# Minibinder substitutions against a gene transfer agent family protein

The target was a gene transfer agent family protein from Pseudomonadota.

Target sequence: MANRLRGESEITLGGVTYRLRPTFAAIMEIEDRLGGVVPLAVRAARGEFGLKDLTVIVWATLNAVEGQKLELAAVGDFILERGIAETTPMVRDVLTQILGGSHDGG

Starting binder sequence: EEDITEEELEILLELALFQFQIIIILIKYYERKNGFKGKKSEDFKEFQKIAIENRNRLLEYAKELEKR

Structure prediction before any mutation:
């Protein structure tokens, strides 16, 4: 079945593959910590985007999936090991789903 | 010896690609919100400027990688 048609992304951290699901609750958590998603995307496009941003976005969307749970600090440590640049495609996919409605058809 | 290694340039390229993709997502988001009216706002003009800057940086890094 095409689970990707539901707009879900994946990331491998510490050898384990996790799903990232931008639920409403996950988006609220992101906005509480990083500001609104549109201003966040603007500053990301300007290069004002770092480890904290990547970590919060991955952490909030990872923990939104039932059966998945990681501490914020653990996600940050894994992203440092994985590499910031290597993590940006997964975060781009999450932001696409939040802003673009992932199944826009377009 | 070079000022920027090939690995550093690959990292810069990946980050530039990310920045470009994000502003394109924003542009599409604003286009959807505006529907058929199609009127450009100051925010939309600013996003287009950022997109051009990101695209130029992306192309610059990609060209430099091809030389190596």
């Amino acid at each position: 079945m095409a689970n990707r048609l539901r707009g879900e992304s994946e990331i491998t951290l510490g050898g384990v593959t996790y799903r990232l699901r931008p639920t409403f609750a996950a988006i609220m958590e992101i906005e509480d910590r990083l500001g609104g998603v549109v201003p966040l995307a603007v500053r990301a496009a300007r290069g004002e985007f770092g480890l904290k941003d990547l970590t919060v976005i991955v952490w909030a969307t990872l923990n939104a999936v039932e059966g998945q749970k990681l501490e914020l600090a653990a996600v940050g440590d894994f992203i440092l090991e994985r590499g910031i640049a290597e993590t940006t495609p997964m975060v781009r996919d999450v932001l696409t789903q939040i802003l673009g409605g992932s199944h826009d058809g377009g | 010896e070079e000022d920027i290694t090939e690995e550093e340039l690959e990292i810069l390229l990946e980050l530039a690609l990310f920045q470009f993709q994000i502003i394109i997502i924003l542009i599409k988001y604003y286009e959807r919100k505006n529907g058929f009216k199609g009127k450009k706002s100051e925010d939309f003009k600013e996003f287009q400027k950022i997109a051009i800057e990101n695209r130029n940086r992306l192309l610059e890094y990609a060209k430099e990688l091809e030389k190596r």

All structures and binding outcomes here were predicted by computation; none was measured.

1. The first candidate carried the binder substitutions E14->L and I23->A. Predicted binding was stronger, and it became the working design. On the binder's first helix, L14 lay against target A85 and E86, where E14 had reached only A85, while A23 only grazed target A45. Removing a negative charge near E86 may have helped, though neither substitution was tested alone.

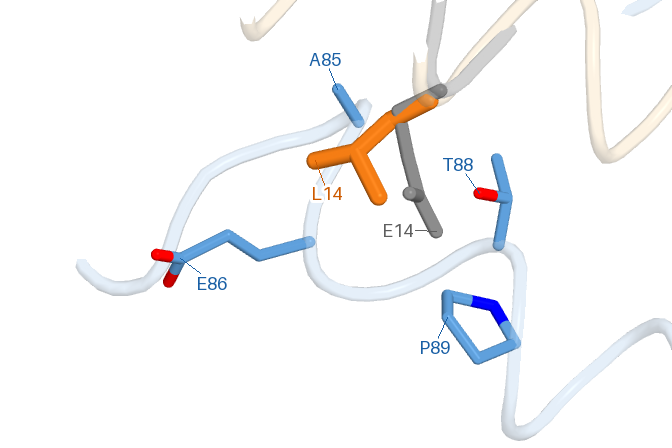
E14->L beside target A85, E86, T88 and P89, with the old side chain gray, the new one orange and target residues blue. These views use one predicted model apiece and draw its polar contacts as dashes; the text goes by what most predictions agree on, which may be fewer bonds.

2. L14->K with Q19->D left predicted binding about the same, so the working design stayed. K14 formed a salt bridge with target E86, but D19, also on the first helix, lost glutamine's hydrogen bond to the target A45 backbone and its contact with G47. The gain and losses may have cancelled.

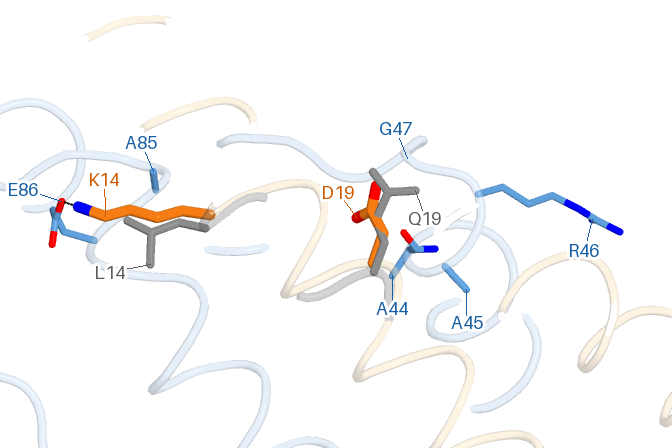
L14->K and Q19->D with target A45, G47, A85 and E86.

3. F18->S and I22->Q made predicted binding far weaker and were discarded. From the middle of the first helix, F18 had rested on target A44, F49, T88 and R92, and I22 on A41, A45, R92 and L95. The candidate could not be placed reliably, suggesting that this largely nonpolar surface needed a hydrophobic partner at one or both positions.

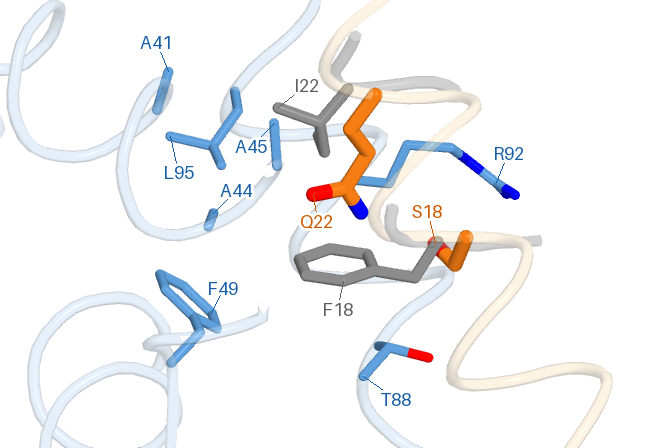
F18->S and I22->Q, laid onto the working design's pose, with target A41, A44, F49, R92 and L95.

4. With Q21->W and I50->F, predicted binding was weaker, and neither was kept. W21 still lay against target R92 but lacked glutamine's hydrogen bond to it. On the binder's third helix, F50 kept contact with target A45 and added R46. The lost bond or the extra aromatic bulk could have been responsible.

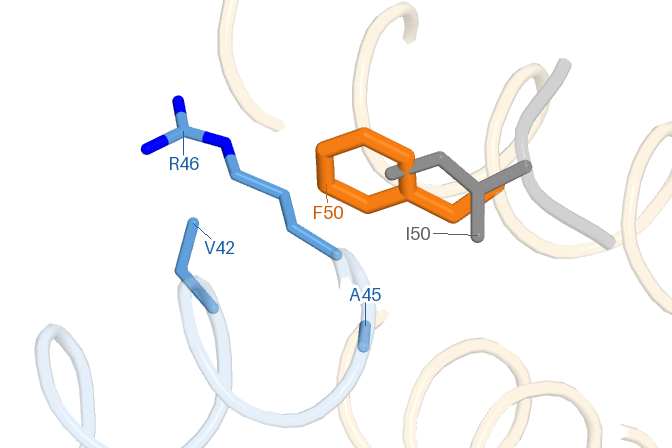
I50->F near target V42, A45 and R46.

5. Q21->Y and L26->E gave far weaker predicted binding and were dropped. Binder Q21 had hydrogen-bonded to target R92, and L26, further along the first helix, had covered target A41 and V42. No dependable bound arrangement emerged. Burying a carboxylate against those nonpolar residues would probably be costly, although the tyrosine may have contributed.

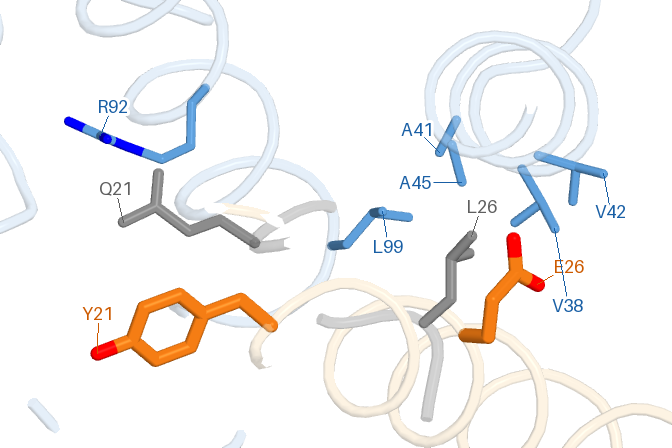
Q21->Y and L26->E, laid onto the working design's pose, with target A41, V42 and R92.

6. The next candidate combined A23->E and I50->P; predicted binding was much weaker, and it was set aside. E23 brought a charge against target A45, while P50 lost isoleucine's contact with that residue. Proline lacks a backbone amide hydrogen and may also have disrupted the binder's third helix.

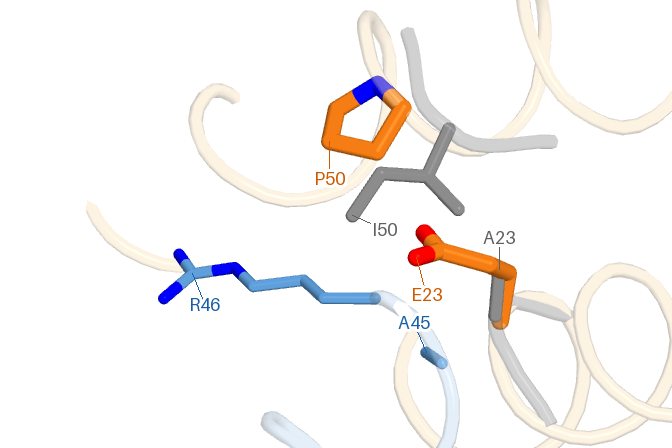
A23->E and I50->P beside target A45 and R46.

7. I11->D and Q19->R produced stronger predicted binding, and both entered the working design. D11 touched target A85 as isoleucine had. R19 kept the hydrogen bond to the target A45 backbone, added one to the R46 backbone, and lay along R46 and G47. Arginine's reach and multiple donors plausibly suited the end of this target helix, though its contribution was not isolated.

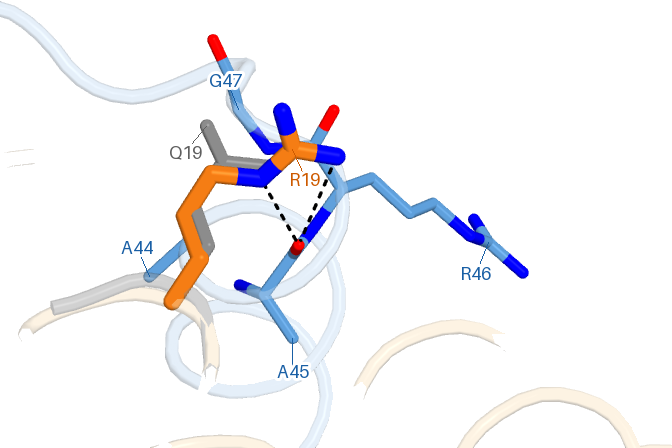
Q19->R with target A44, A45, R46 and G47.

8. Predicted binding was essentially unchanged by Q21->D and I25->L, which were not adopted. D21 replaced the hydrogen bond to target R92 with a salt bridge, and L25 added target L95 to isoleucine's contacts with T96 and L99. Binder R19 lost its hold on target R46, possibly offsetting these gains.

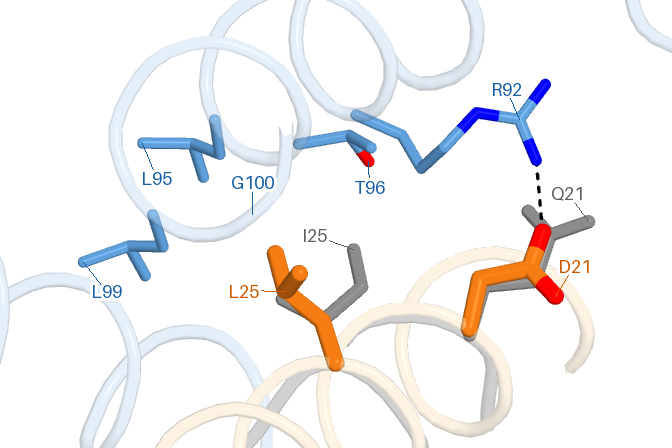
Q21->D and I25->L against target R92, L95, T96 and L99.

9. Pairing I25->L with K37->G made no appreciable difference to predicted binding, and the working design stood. L25 again reached target L95, while position 37, on the binder's second helix, had no lasting target contact before or after. Binder R19 lost both hydrogen bonds to the target backbone, suggesting that they were not indispensable.

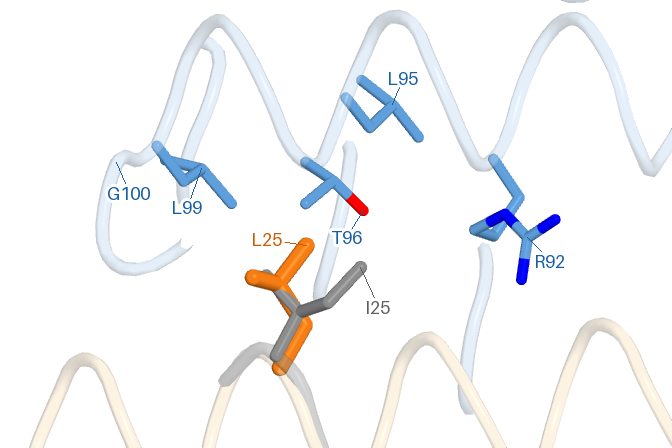
I25->L among target L95, T96 and L99.

10. With E7->K and E66->A, predicted binding stayed about level, and neither was carried forward. K7, early in the first helix, gained a salt bridge to target E86; position 66, on the third, remained outside the interface. As with binder K14, pairing a lysine with E86 brought no evident benefit.

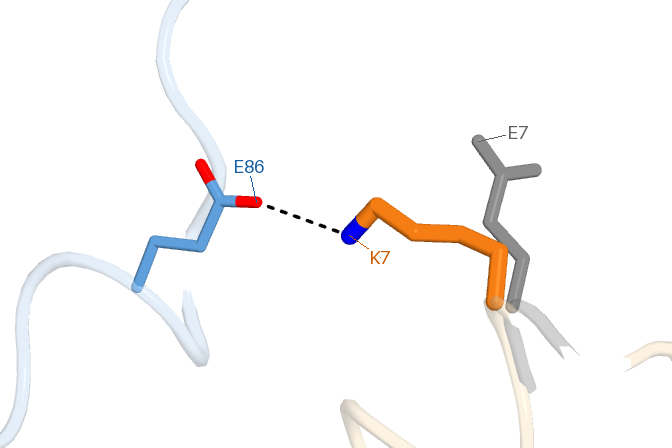
E7->K and target E86.

11. D11->V and F18->N left predicted binding far weaker and were rejected. V11 only brushed target A85. N18 hydrogen-bonded to target T88 and R92 and touched P89, but gave up the ring's contacts with A44 and F49; binder R19 also lost its bonds to the target backbone. New polar contacts apparently could not replace hydrophobic packing.

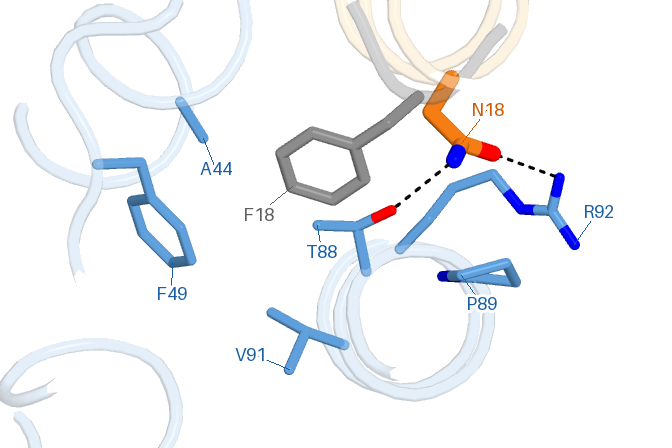
F18->N with target A44, F49, T88, P89 and R92.

12. After L26->Y and R32->M, predicted binding was much weaker, so the working design was retained. Y26 met target V38 and V42 instead of A41 and V42. At the far end of the first helix, position 32 traded a faint contact with target G100 for one with L99. The likelier cause was tyrosine, which may have been too bulky for leucine's site.

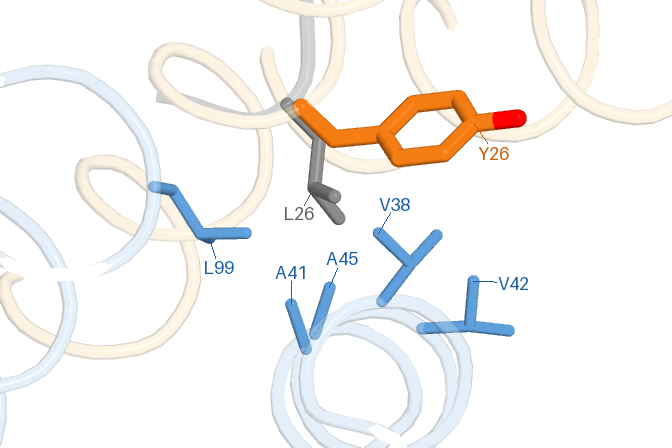
L26->Y near target V38, A41 and V42.

13. A candidate with L26->S and Y30->K showed far weaker predicted binding and was dropped. S26 scarcely reached target A41 and lost V42, while K30 lost tyrosine's marginal contact with target V38. Serine was probably too small and polar to cover this patch, although the lysine could also have mattered.

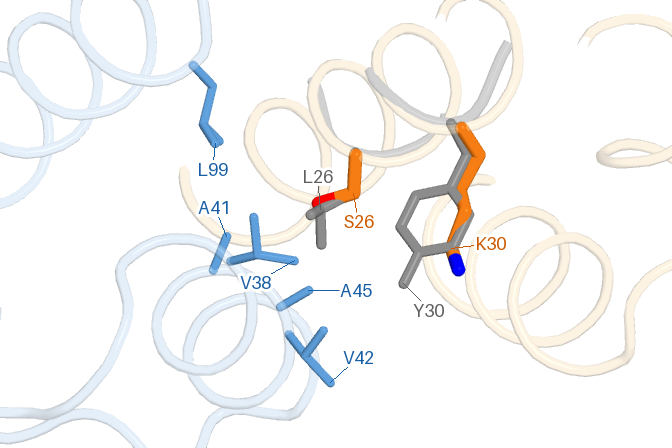
L26->S and Y30->K with target V38, A41 and V42.

14. F18->M together with E46->K made predicted binding much weaker, and neither was kept. M18 touched target T88, P89 and R92 but missed A44 and F49. On the binder's third helix, K46 lost glutamate's salt bridge with target R46. Either the missing ring or the reversed charge could account for the result.

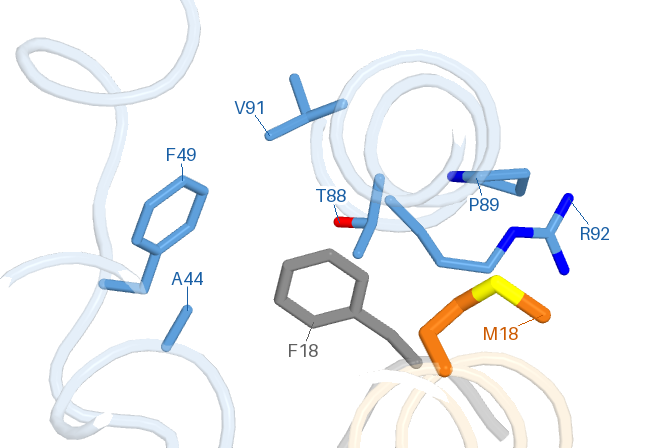
F18->M beside target A44, F49, T88, P89 and R92.

15. I25->L with Q48->D left predicted binding much as it was, and the working design stayed. Binder position 48 made no stable target contact in either form. L25 once more added target L95 without evident benefit, suggesting that leucine and isoleucine served about equally well.

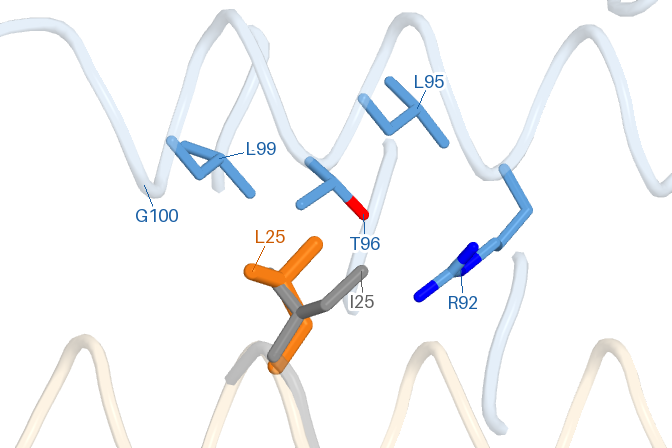
I25->L with target R92, L95, T96 and L99.

16. For Q21->D and L26->A, predicted binding was far weaker, and the pair was discarded. D21 formed its salt bridge with target R92, but A26 no longer reached A41 or V42, and binder Y29 came off target L99. Since D21 had been tolerated in candidate 8, shortening the leucine was the more probable cause.

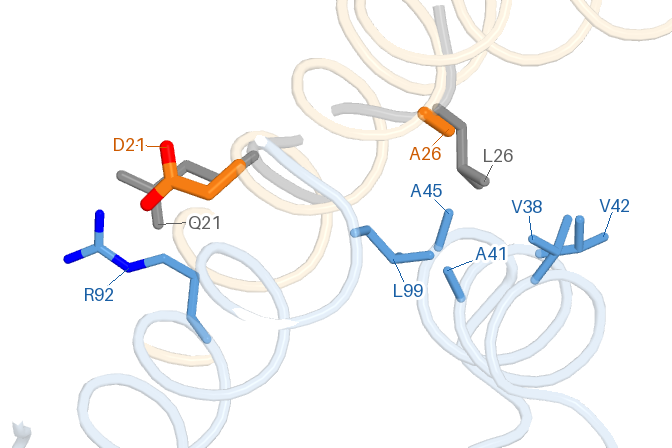
Q21->D and L26->A with target A41, V42, R92 and L99.

17. Combining R19->Q and Q21->D gave much weaker predicted binding, and neither was adopted. D21 again paired with target R92. Q19 kept the bond to the target A45 backbone but lost R46, and binder E46, F47 and I50 lost contacts with target R46, V42 and A45, respectively. Comparison with candidate 8 pointed to the loss of arginine, though glutamine had served in earlier working designs, so the combination may have mattered.

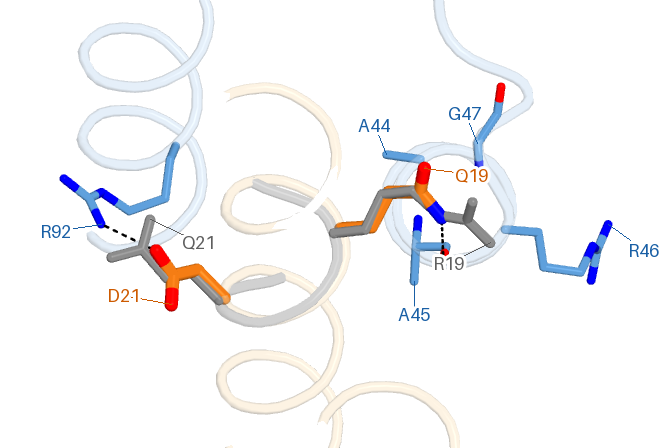
R19->Q and Q21->D near target A45, R46, G47 and R92.

18. R19->L and I22->Q resulted in far weaker predicted binding and were rejected. The candidate's position on the target was too uncertain to assign contacts. Leucine's side chain cannot donate arginine's hydrogen bonds, and glutamine put a polar group where I22 had met target A41, A45 and L95; either could have been responsible.

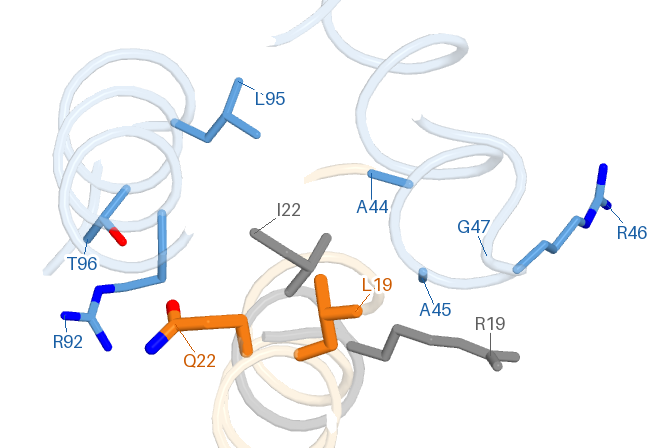
R19->L and I22->Q, laid onto the working design's pose, with target A45, R46, R92 and L95.

The best design overall was candidate 7, which carried I11->D, E14->L, Q19->R and I23->A. Its predicted binding was far stronger than the starting binder's, and its interface was modelled with confidence.

Final binder sequence: EEDITEEELEDLLLLALFRFQIAIILIKYYERKNGFKGKKSEDFKEFQKIAIENRNRLLEYAKELEKR

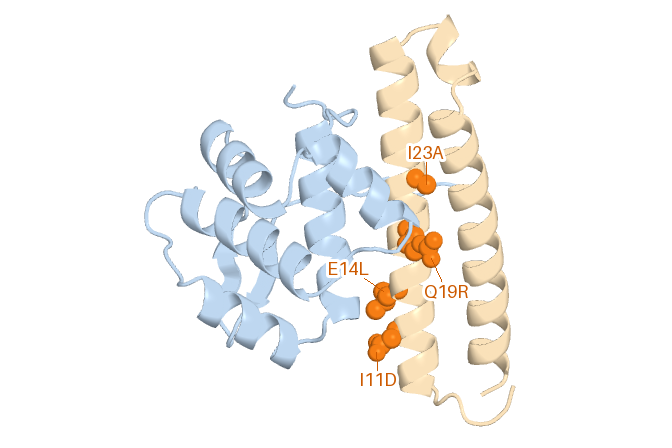
The final complex, with the target pale blue, the binder pale orange and side chains that differ from the start as orange spheres.

The predictions favored a hydrophobic face on the binder's first helix: a phenyl ring at 18 reaching target A44 and F49, isoleucine at 22 against A41, A45 and L95, and leucine at 26 over A41 and V42. Either isoleucine or leucine suited binder position 25. Around this face, they favored binder L14 beside target E86, a small residue at 23, R19 by the target A45 and R46 backbone, and a polar partner for target R92 at 21. Binder E46, F47 and I50 added a salt bridge and nonpolar contacts from the third helix.

Because substitutions came in pairs, these preferences remained inferences. The changes to avoid, by prediction, were removing the ring at binder position 18, a polar residue at 22, a smaller, charged or aromatic residue at 26, charge reversal at 46 and proline at 50. Extra salt bridges to target E86 or R92 brought no predicted gain.